Design review of a minibinder against an Oscillibacter PPC domain

The target is a PPC domain-containing protein from an unclassified Oscillibacter, possibly a single domain of a longer chain.

Target sequence: MDKAIARISRVLVLRLCRGEDIMGSIRAACEEHNIRAACIMSMVGSVQEAVFYDPRPDDSNPAGISYGDPLYVRYPAELISAHGEINILENGERSIHVHAAFADSEGRVSGGHLMGEGNKALNTVNIFIGIMDEVEFGVKYDPVLQAPCFCPREAKTT

The site combines strands and loops. It offers aromatic and nonpolar surface at Tyr53, Tyr67, Pro70, Tyr72, Leu89 and Met115, and acidic groups at Glu49, Asp69, Glu93 and Glu117. The 84-residue helical binder meets it mainly through helix 3, helix 5 and the loop before helix 5.

Starting binder: GYDPATLAKKTKEELRAELDRLIQGHVAAERAGDRPAEREFHRAAFRVGKALRKVLSPEERKGLVSDDDFLRKFVQQVRERAAQ

Structure prediction before any mutation:
């Protein structure tokens, strides 16, 4: 287990208007405010469309899983739950990792790993992002999974 | 044709070229409002992108944690060209 204690210094709140892309808006806001480590605390609203993907069993991979094709929410839908993290990759690029759940007009719930675009607000989507201090969110190679994985590390103050 | 076994036989260069063509189709279908075509191109591009990621050098894979982030970079590049 990797662990670190962080401090939430501020909460960035976004209200997306009709037609704005959820993940693109988070990415733009993180660039504007130079956010390097954060948690997606919640999202709430409704969507015109959303796209996500989910794991399936796959014995050919060390993790025992692989990811299936993109899945699309049935329009219209409520965005009923979302959470995730924002971290910095080894190449210096920002990673925005969000899982989300949606309820369609018949109350069926679907969701998974939210894809980086194609997720558009219907009426509004409100997003609450906890900006984290005293921590770096990077990646570390996991030899069991044979892959880079999220790794929190306490950062020196000052 | 976008099954894993078929894609595994392709070179890195072939996969990059196929990915670029599929993303161009995806962006064009999005602009035309053709949802079925947009989603079909998106599925194919996601499969090709996964196959391409598996044949990247260790240096090229450094820091990559998701197939979606990898695919998004190619979509960004195509959109930038289309806007010129």
């Amino acid at each position: 287990m990797d662990k670190a204690i962080a401090r939430i210094s501020r909460v960035l709140v976004l209200r997306l208007c009709r037609g704005e892309d959820i993940m693109g808006s988070i990415r733009a806001a993180c660039e504007e405010h130079n956010i390097r480590a954060a948690c997606i605390m919640s999202m709430v609203g409704s969507v015109q469309e959303a796209v996500f993907y989910d794991p399936r069993p796959d014995d050919s991979n060390p993790a025992g899983i692989s990811y299936g094709d993109p899945l699309y929410v049935r329009y219209p839908a409520e965005l009923i739950s979302a959470h995730g993290e924002i971290n910095i990759l080894e190449n210096g690029e920002r990673s925005i990792h969000v899982h989300a759940a949606f309820a369609d007009s018949e109350g069926r719930v679907s969701g998974g790993h939210l894809m980086g675009e194609g997720n558009k607000a219907l009426n509004t989507v409100n997003i609450f992002i906890g900006i984290m201090d005293e921590v770096e969110f990077g990646v570390k190679y996991d030899p069991v999974l044979q892959a880079p994985c999220f790794c929190p590390r306490e950062a020196k103050t000052t | 044709g976008y099954d894993p076994a078929t894609l595994a036989k392709k070179t890195k260069e072939e996969l990059r070229a196929e990915l670029d063509r599929l993303i161009q189709g995806h962006v064009a279908a999005e602009r035309a409002g053709d949802r079925p075509a947009e989603r079909e191109f998106h599925r194919a591009a996601f499969r090709v992108g996964k196959a391409l990621r598996k044949v990247l050098s260790p240096e090229e894979r450094k820091g990559l944690v998701s197939d979606d982030d990898f695919l998004r970079k190619f979509v960004q590049q195509v959109r930038e060209r289309a806007a010129q």

All structures and binding effects here are computed and would need checking by experiment.

The first mutant combines F46M and V75P. The binder's Phe46 rests on target Tyr53, Pro70 and Met115, while Val75 grazes target Glu117. What the pair does, in the prediction, is sharply reduce binding. No reliable complex emerges. Losing the ring could loosen the interface, and proline could disrupt helix 5.

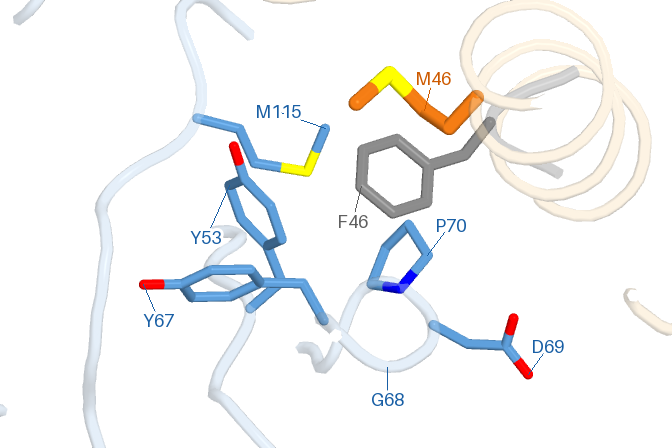
F46M overlaid on the earlier pose near target Tyr53, Pro70 and Met115, with the old side chain gray, the new one orange and target residues blue. Throughout, dashed lines are the polar contacts of just the one model drawn; some don't hold up in repeat predictions, and the text doesn't count them.

D68M replaces a loop aspartate that lies against target Tyr53 and Met115 and hydrogen-bonds to Tyr53 and Gly116. Per the model, it probably leaves affinity about the same, and the starting design remains the current lead. Methionine contacts target Tyr53, Tyr67 and His113, perhaps making up for the lost hydrogen bonds.

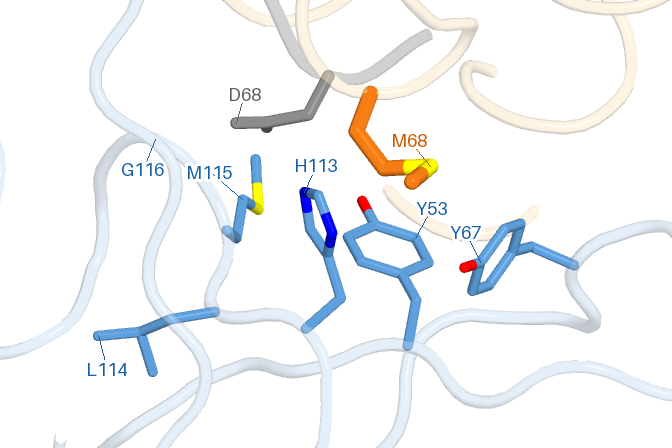
D68M near target Tyr53, Tyr67 and His113.

R43K, F46A and V75L alter the arginine lying on target Asp69, the ring on Tyr53 and Pro70, and the valine near Glu117. If they are introduced, binding is expected to weaken greatly. The model finds no convincing pose. Alanine's missing bulk is a plausible cause, though it is not tested alone.

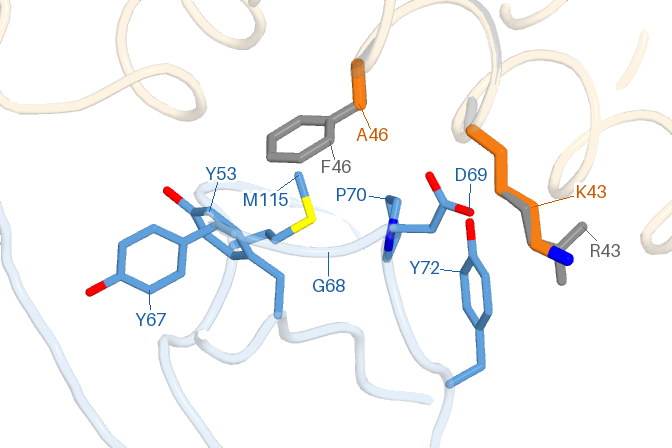
F46A and R43K overlaid on the earlier pose near target Tyr53, Asp69 and Pro70.

R47G and R79Y replace arginines that form salt bridges with target Asp69 and Glu117, respectively. Their computed effect is a steep drop in binding. The binder has no dependable placement, probably because both charge pairs vanish and glycine destabilizes helix 3.

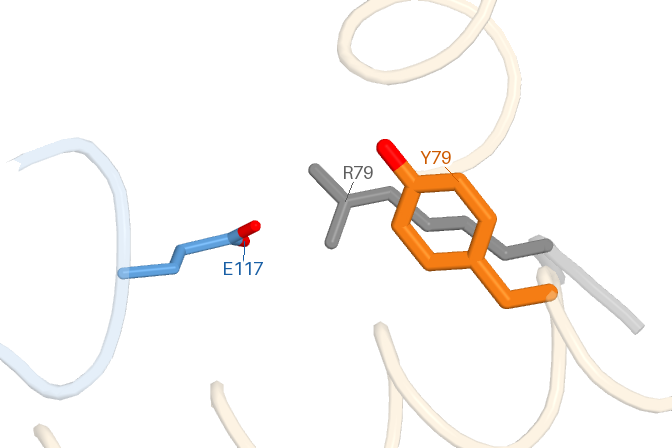
R79Y beside target Glu117.

H42Q changes a histidine that touches target Pro70 and Met115 and hydrogen-bonds to Tyr72, while D67N changes an aspartate that brushes target Tyr53. The model suggests higher affinity, making this mutant the current lead. Gln42 keeps the hydrogen bond and leans on target Tyr72, and binder Arg43 gains bonds to target Asp69 and the Pro70 backbone. Asn67 still makes little contact, but shedding a negative charge may suit this acidic site.

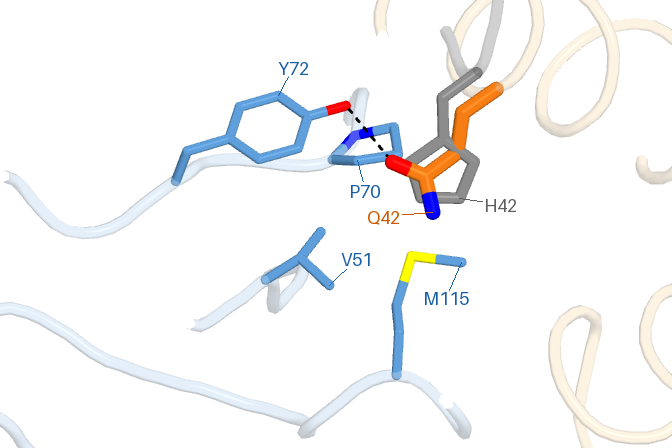
H42Q among target Val51, Pro70, Tyr72 and Met115.

R39W, R47N and V65M affect the arginine on target Tyr72, the salt bridge to Asp69, and the loop valine on Leu89 and Val139. With these swaps, predicted binding becomes much weaker. No pose is trustworthy, and either added bulk or the lost charge pair could be responsible.

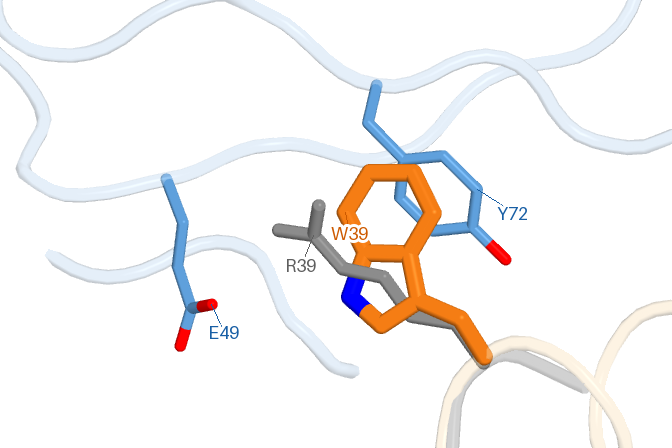
R39W overlaid on the earlier pose near target Glu49 and Tyr72.

R35K, R39H and K62A change residues that respectively pair with target Glu49, lie on Tyr72 and touch Glu90. What they do, computationally, is boost binding, and all three join the current lead. Lys35 preserves the salt bridge, His39 stays on the tyrosine, and Ala62 barely reaches the target. Shorter side chains may cost less to immobilize, but the contacts do not explain the gain, and binder Arg43 even loses its new bonds.

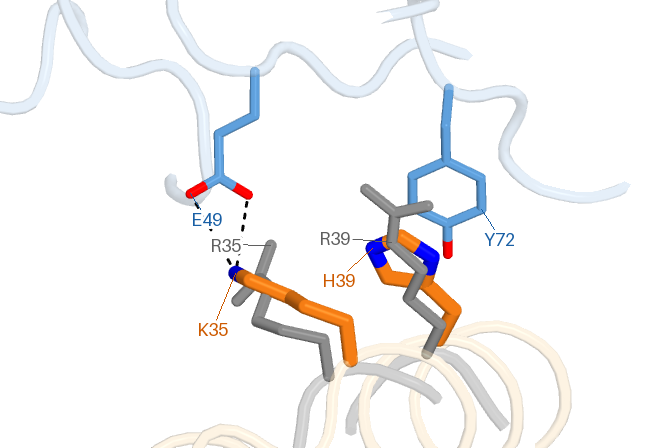
R39H and R35K beside target Tyr72 and Glu49.

R47K and V75Y alter the partner of target Asp69 and the valine skimming Glu117. Per the model, they probably lower affinity. Lys47 retains the salt bridge and Tyr75 lies against the glutamate, but binder Asp68 loses its backbone hydrogen bond to target Tyr53. The larger ring or shorter cation may shift the binder.

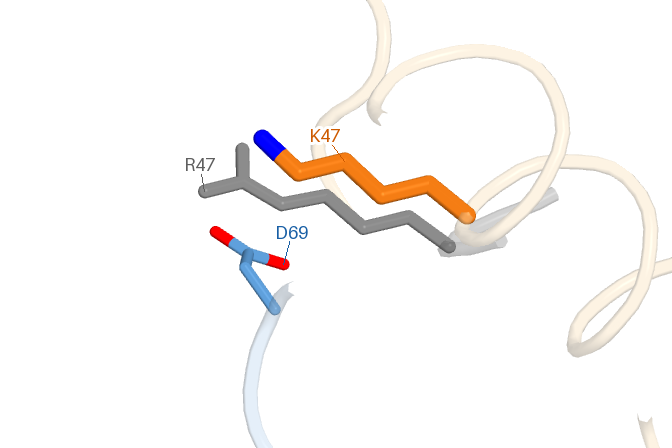
R47K beside target Asp69.

R61N, L64F and D68V replace an arginine with no lasting target contact, a leucine grazing target Leu89, Asn91 and Pro148, and the aspartate bonded to Tyr53 and Gly116. If they are made, binding is predicted to weaken. Asn61 and Phe64 add no real contact, and Val68 keeps the packing without the hydrogen bonds. Unlike methionine, valine may be too short to compensate, although the other swaps could contribute.

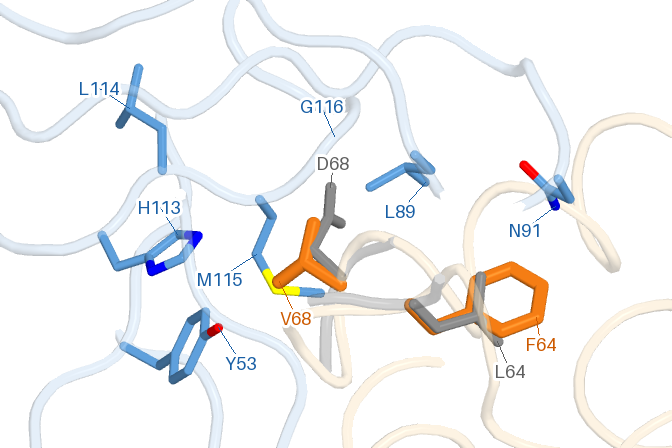
D68V and L64F near target Tyr53, Met115, Leu89 and Asn91.

F70L changes a helix 5 residue that makes no sustained contact with the target. Its modelled effect is to strengthen binding, so this becomes the current lead. Leu70 also stays off the target, but binder Ser66 now hydrogen-bonds to target His113, and Asn67 settles on Tyr53 with a backbone hydrogen bond. A few other contacts fade. The smaller side chain probably lets the preceding loop reseat.

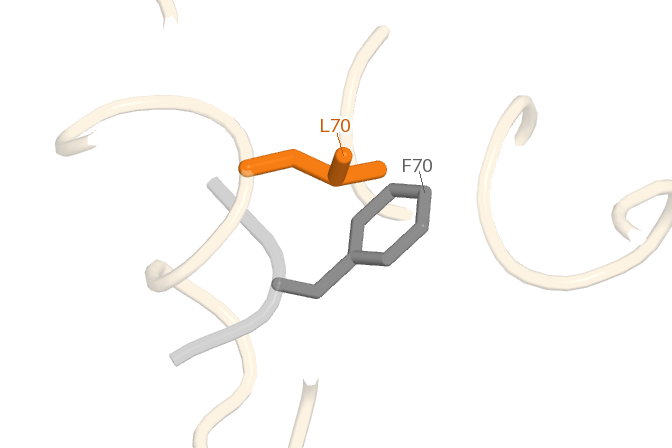
F70L, with no target residue close enough to draw.

K50R, G63W and K73R involve a lysine bonded to the target's Tyr67 backbone, a glycine skirting Leu89, Asn91 and Glu93, and a lysine paired with Glu93. The model points to lower affinity. Both arginines keep those bonds, and Trp63 covers target Leu89, Glu90 and Asn91. The extra contact does not pay, perhaps because the loop needs glycine's flexibility.

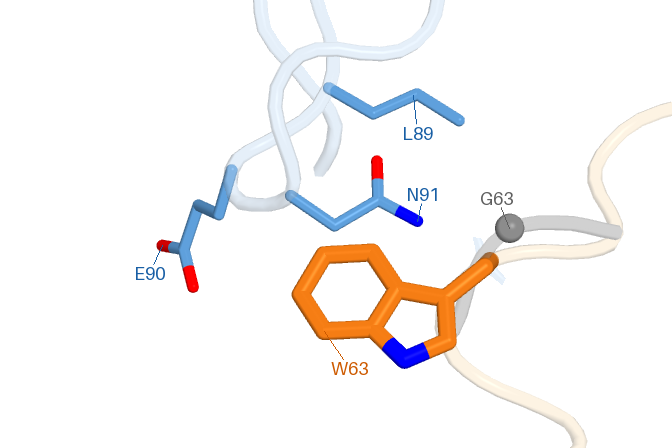
G63W against target Leu89, Glu90 and Asn91.

H26N replaces a helix 2 histidine that just reaches target Glu117. With asparagine there, binding is expected to decline. That contact disappears, as do hydrogen bonds from binder Ser66 to target His113 and from binder Asp68 to target Tyr53. The histidine may help position the interface indirectly.

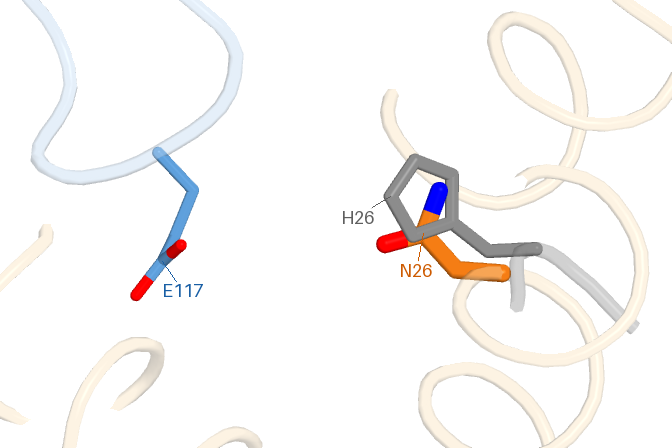
H26N near target Glu117.

R47K, K50E and A62D change the partner of target Asp69, the lysine bonded to the Tyr67 backbone, and an alanine now clear of the target. What they do, in the model, is cut binding severely. Lys47 keeps its salt bridge, but Glu50 cannot donate the hydrogen bond, and Asp62 sits against target Glu90. Charge repulsion probably contributes, and binder Ser66 and Asn67 also lose their hydrogen bonds.

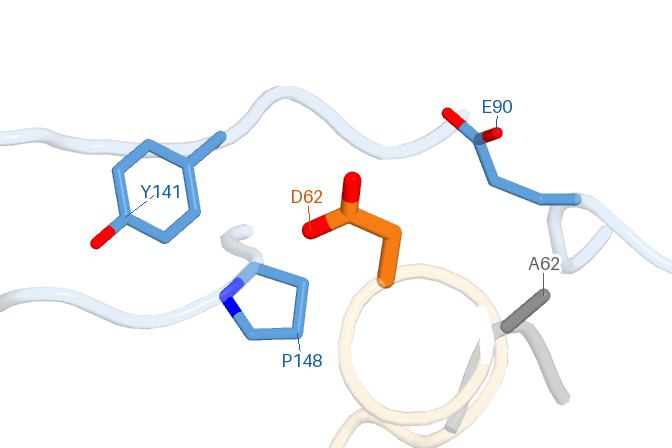
A62D near target Glu90, Tyr141 and Pro148.

V65E and D68Q alter the valine on target Leu89 and the aspartate bonded to Tyr53 and Gly116. By the model's estimate, affinity falls a long way. No credible complex forms. Since position 68 tolerated methionine earlier, a charge pressed against the target's leucine is the likelier culprit.

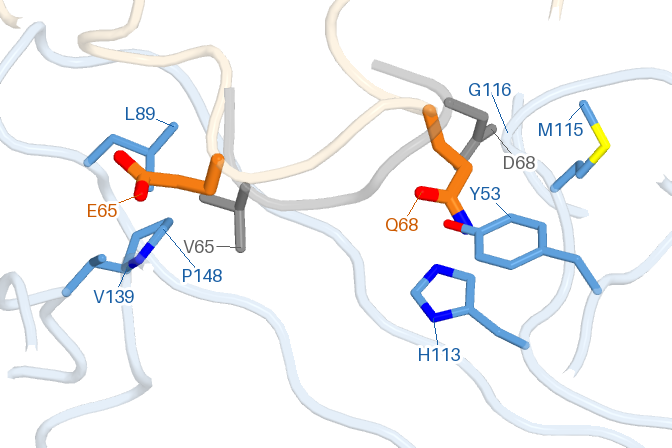
D68Q and V65E overlaid on the earlier pose near target Tyr53, Gly116 and Leu89.

F46Y adds a hydroxyl to the ring resting on target Tyr53 and Pro70. If it is introduced, predicted binding weakens drastically. Tyr46 keeps that packing, touches target Asp69 and hydrogen-bonds to the Gly68 backbone, but binder Ser66 and Asn67 lose their holds on target His113 and Tyr53. Accommodating the hydroxyl seems to displace the loop.

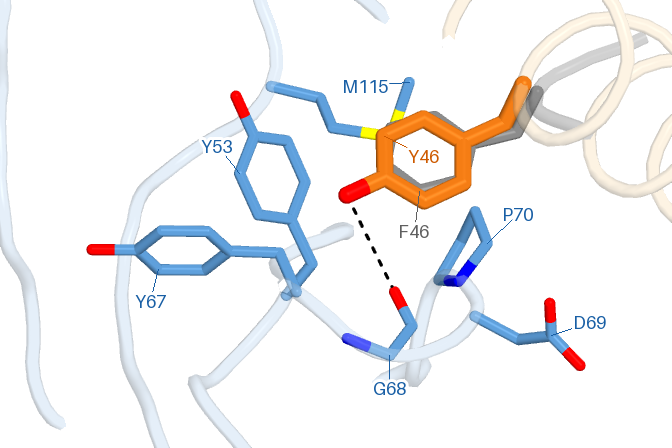
F46Y among target Tyr53, Gly68, Asp69 and Pro70.

F46D and K50L replace that same ring and the lysine bonded to the target's Tyr67 backbone. Their predicted effect is a major loss of binding. The model cannot place the binder with confidence, plausibly because aspartate brings charge to a nonpolar patch near target Asp69 and leucine's side chain cannot hydrogen-bond.

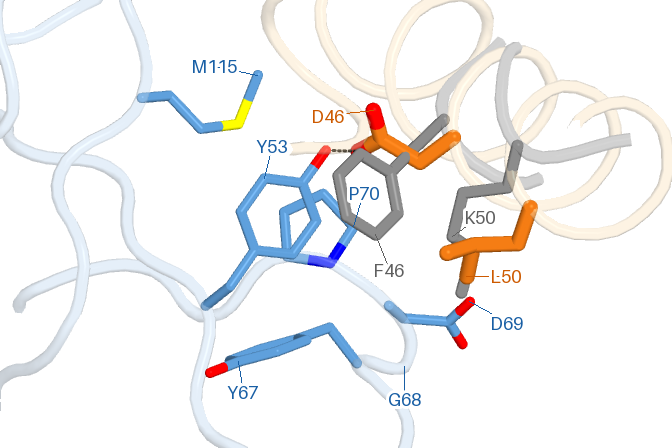
F46D and K50L near target Tyr53, Tyr67, Asp69 and Pro70.

R72Q changes an arginine that touches target Gly116 and the like-charged Arg27. Per the model, affinity probably changes little, and the current lead stands. Gln72 hydrogen-bonds to target Arg27 and Glu117, but binder residues 66 to 68 lose hydrogen bonds to target His113 and Tyr53. The gains and losses may cancel.

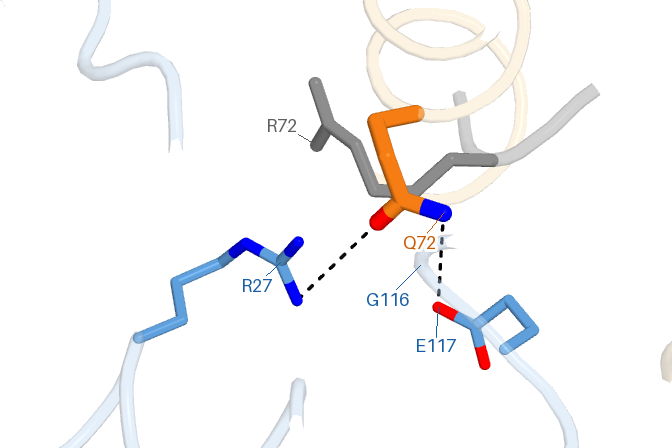
R72Q among target Arg27, Gly116 and Glu117.

N67F replaces the asparagine that lies on target Tyr53 and Tyr67 and bonds to Tyr53 through its backbone. With this swap, binding is expected to weaken. Phe67 retains only the packing on Tyr53, and binder Ser66 loses target His113, suggesting that the ring distorts the loop.

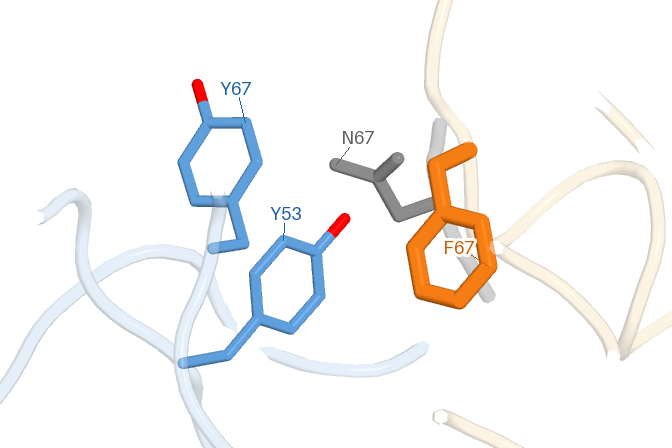
N67F beside target Tyr53 and Tyr67.

The best design overall is the F70L mutant, which also carries R35K, R39H, H42Q, K62A and D67N. It is predicted to bind far better than the start, with a confidently modelled interface.

Final binder: GYDPATLAKKTKEELRAELDRLIQGHVAAERAGDKPAEHEFQRAAFRVGKALRKVLSPEERAGLVSNDDLLRKFVQQVRERAAQ

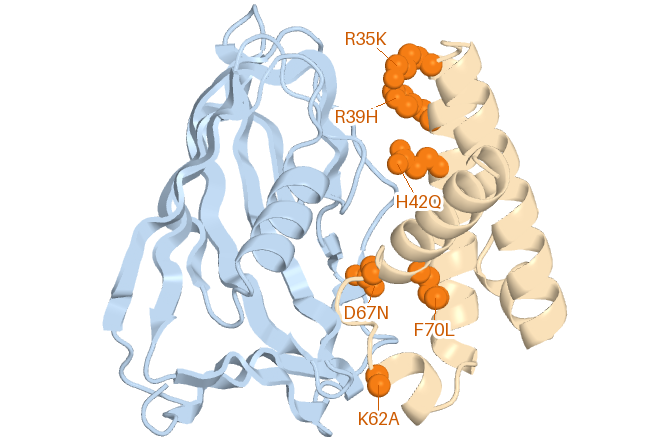
The final complex, with the target pale blue, the binder pale orange and the changed side chains as orange spheres.

The predictions favor phenylalanine at binder position 46, on target Tyr53 and Pro70. Every mutant replacing it fares far worse, including tyrosine alone. Around it they favor cations facing the target's acids: Lys35 for Glu49, Arg47 for Asp69, Lys73 for Glu93 and Arg79 for Glu117, though none is tested in isolation. Binder His39 and Gln42 suit target Tyr72, and Lys50 supplies a donor for the target's Tyr67 backbone.

In the binder's loop, the predictions favor nonpolar Val65 on target Leu89 and small polar residues at 66 to 68 against target His113, Tyr53 and Gly116, with Leu70 and His26 apparently helping indirectly. Methionine at 68 and glutamine at 72 appear tolerated. They argue against new acids at 46, 50, 62 or 65 and large aromatics at 63, 64, 67 or 75, although most of that evidence comes from combined swaps.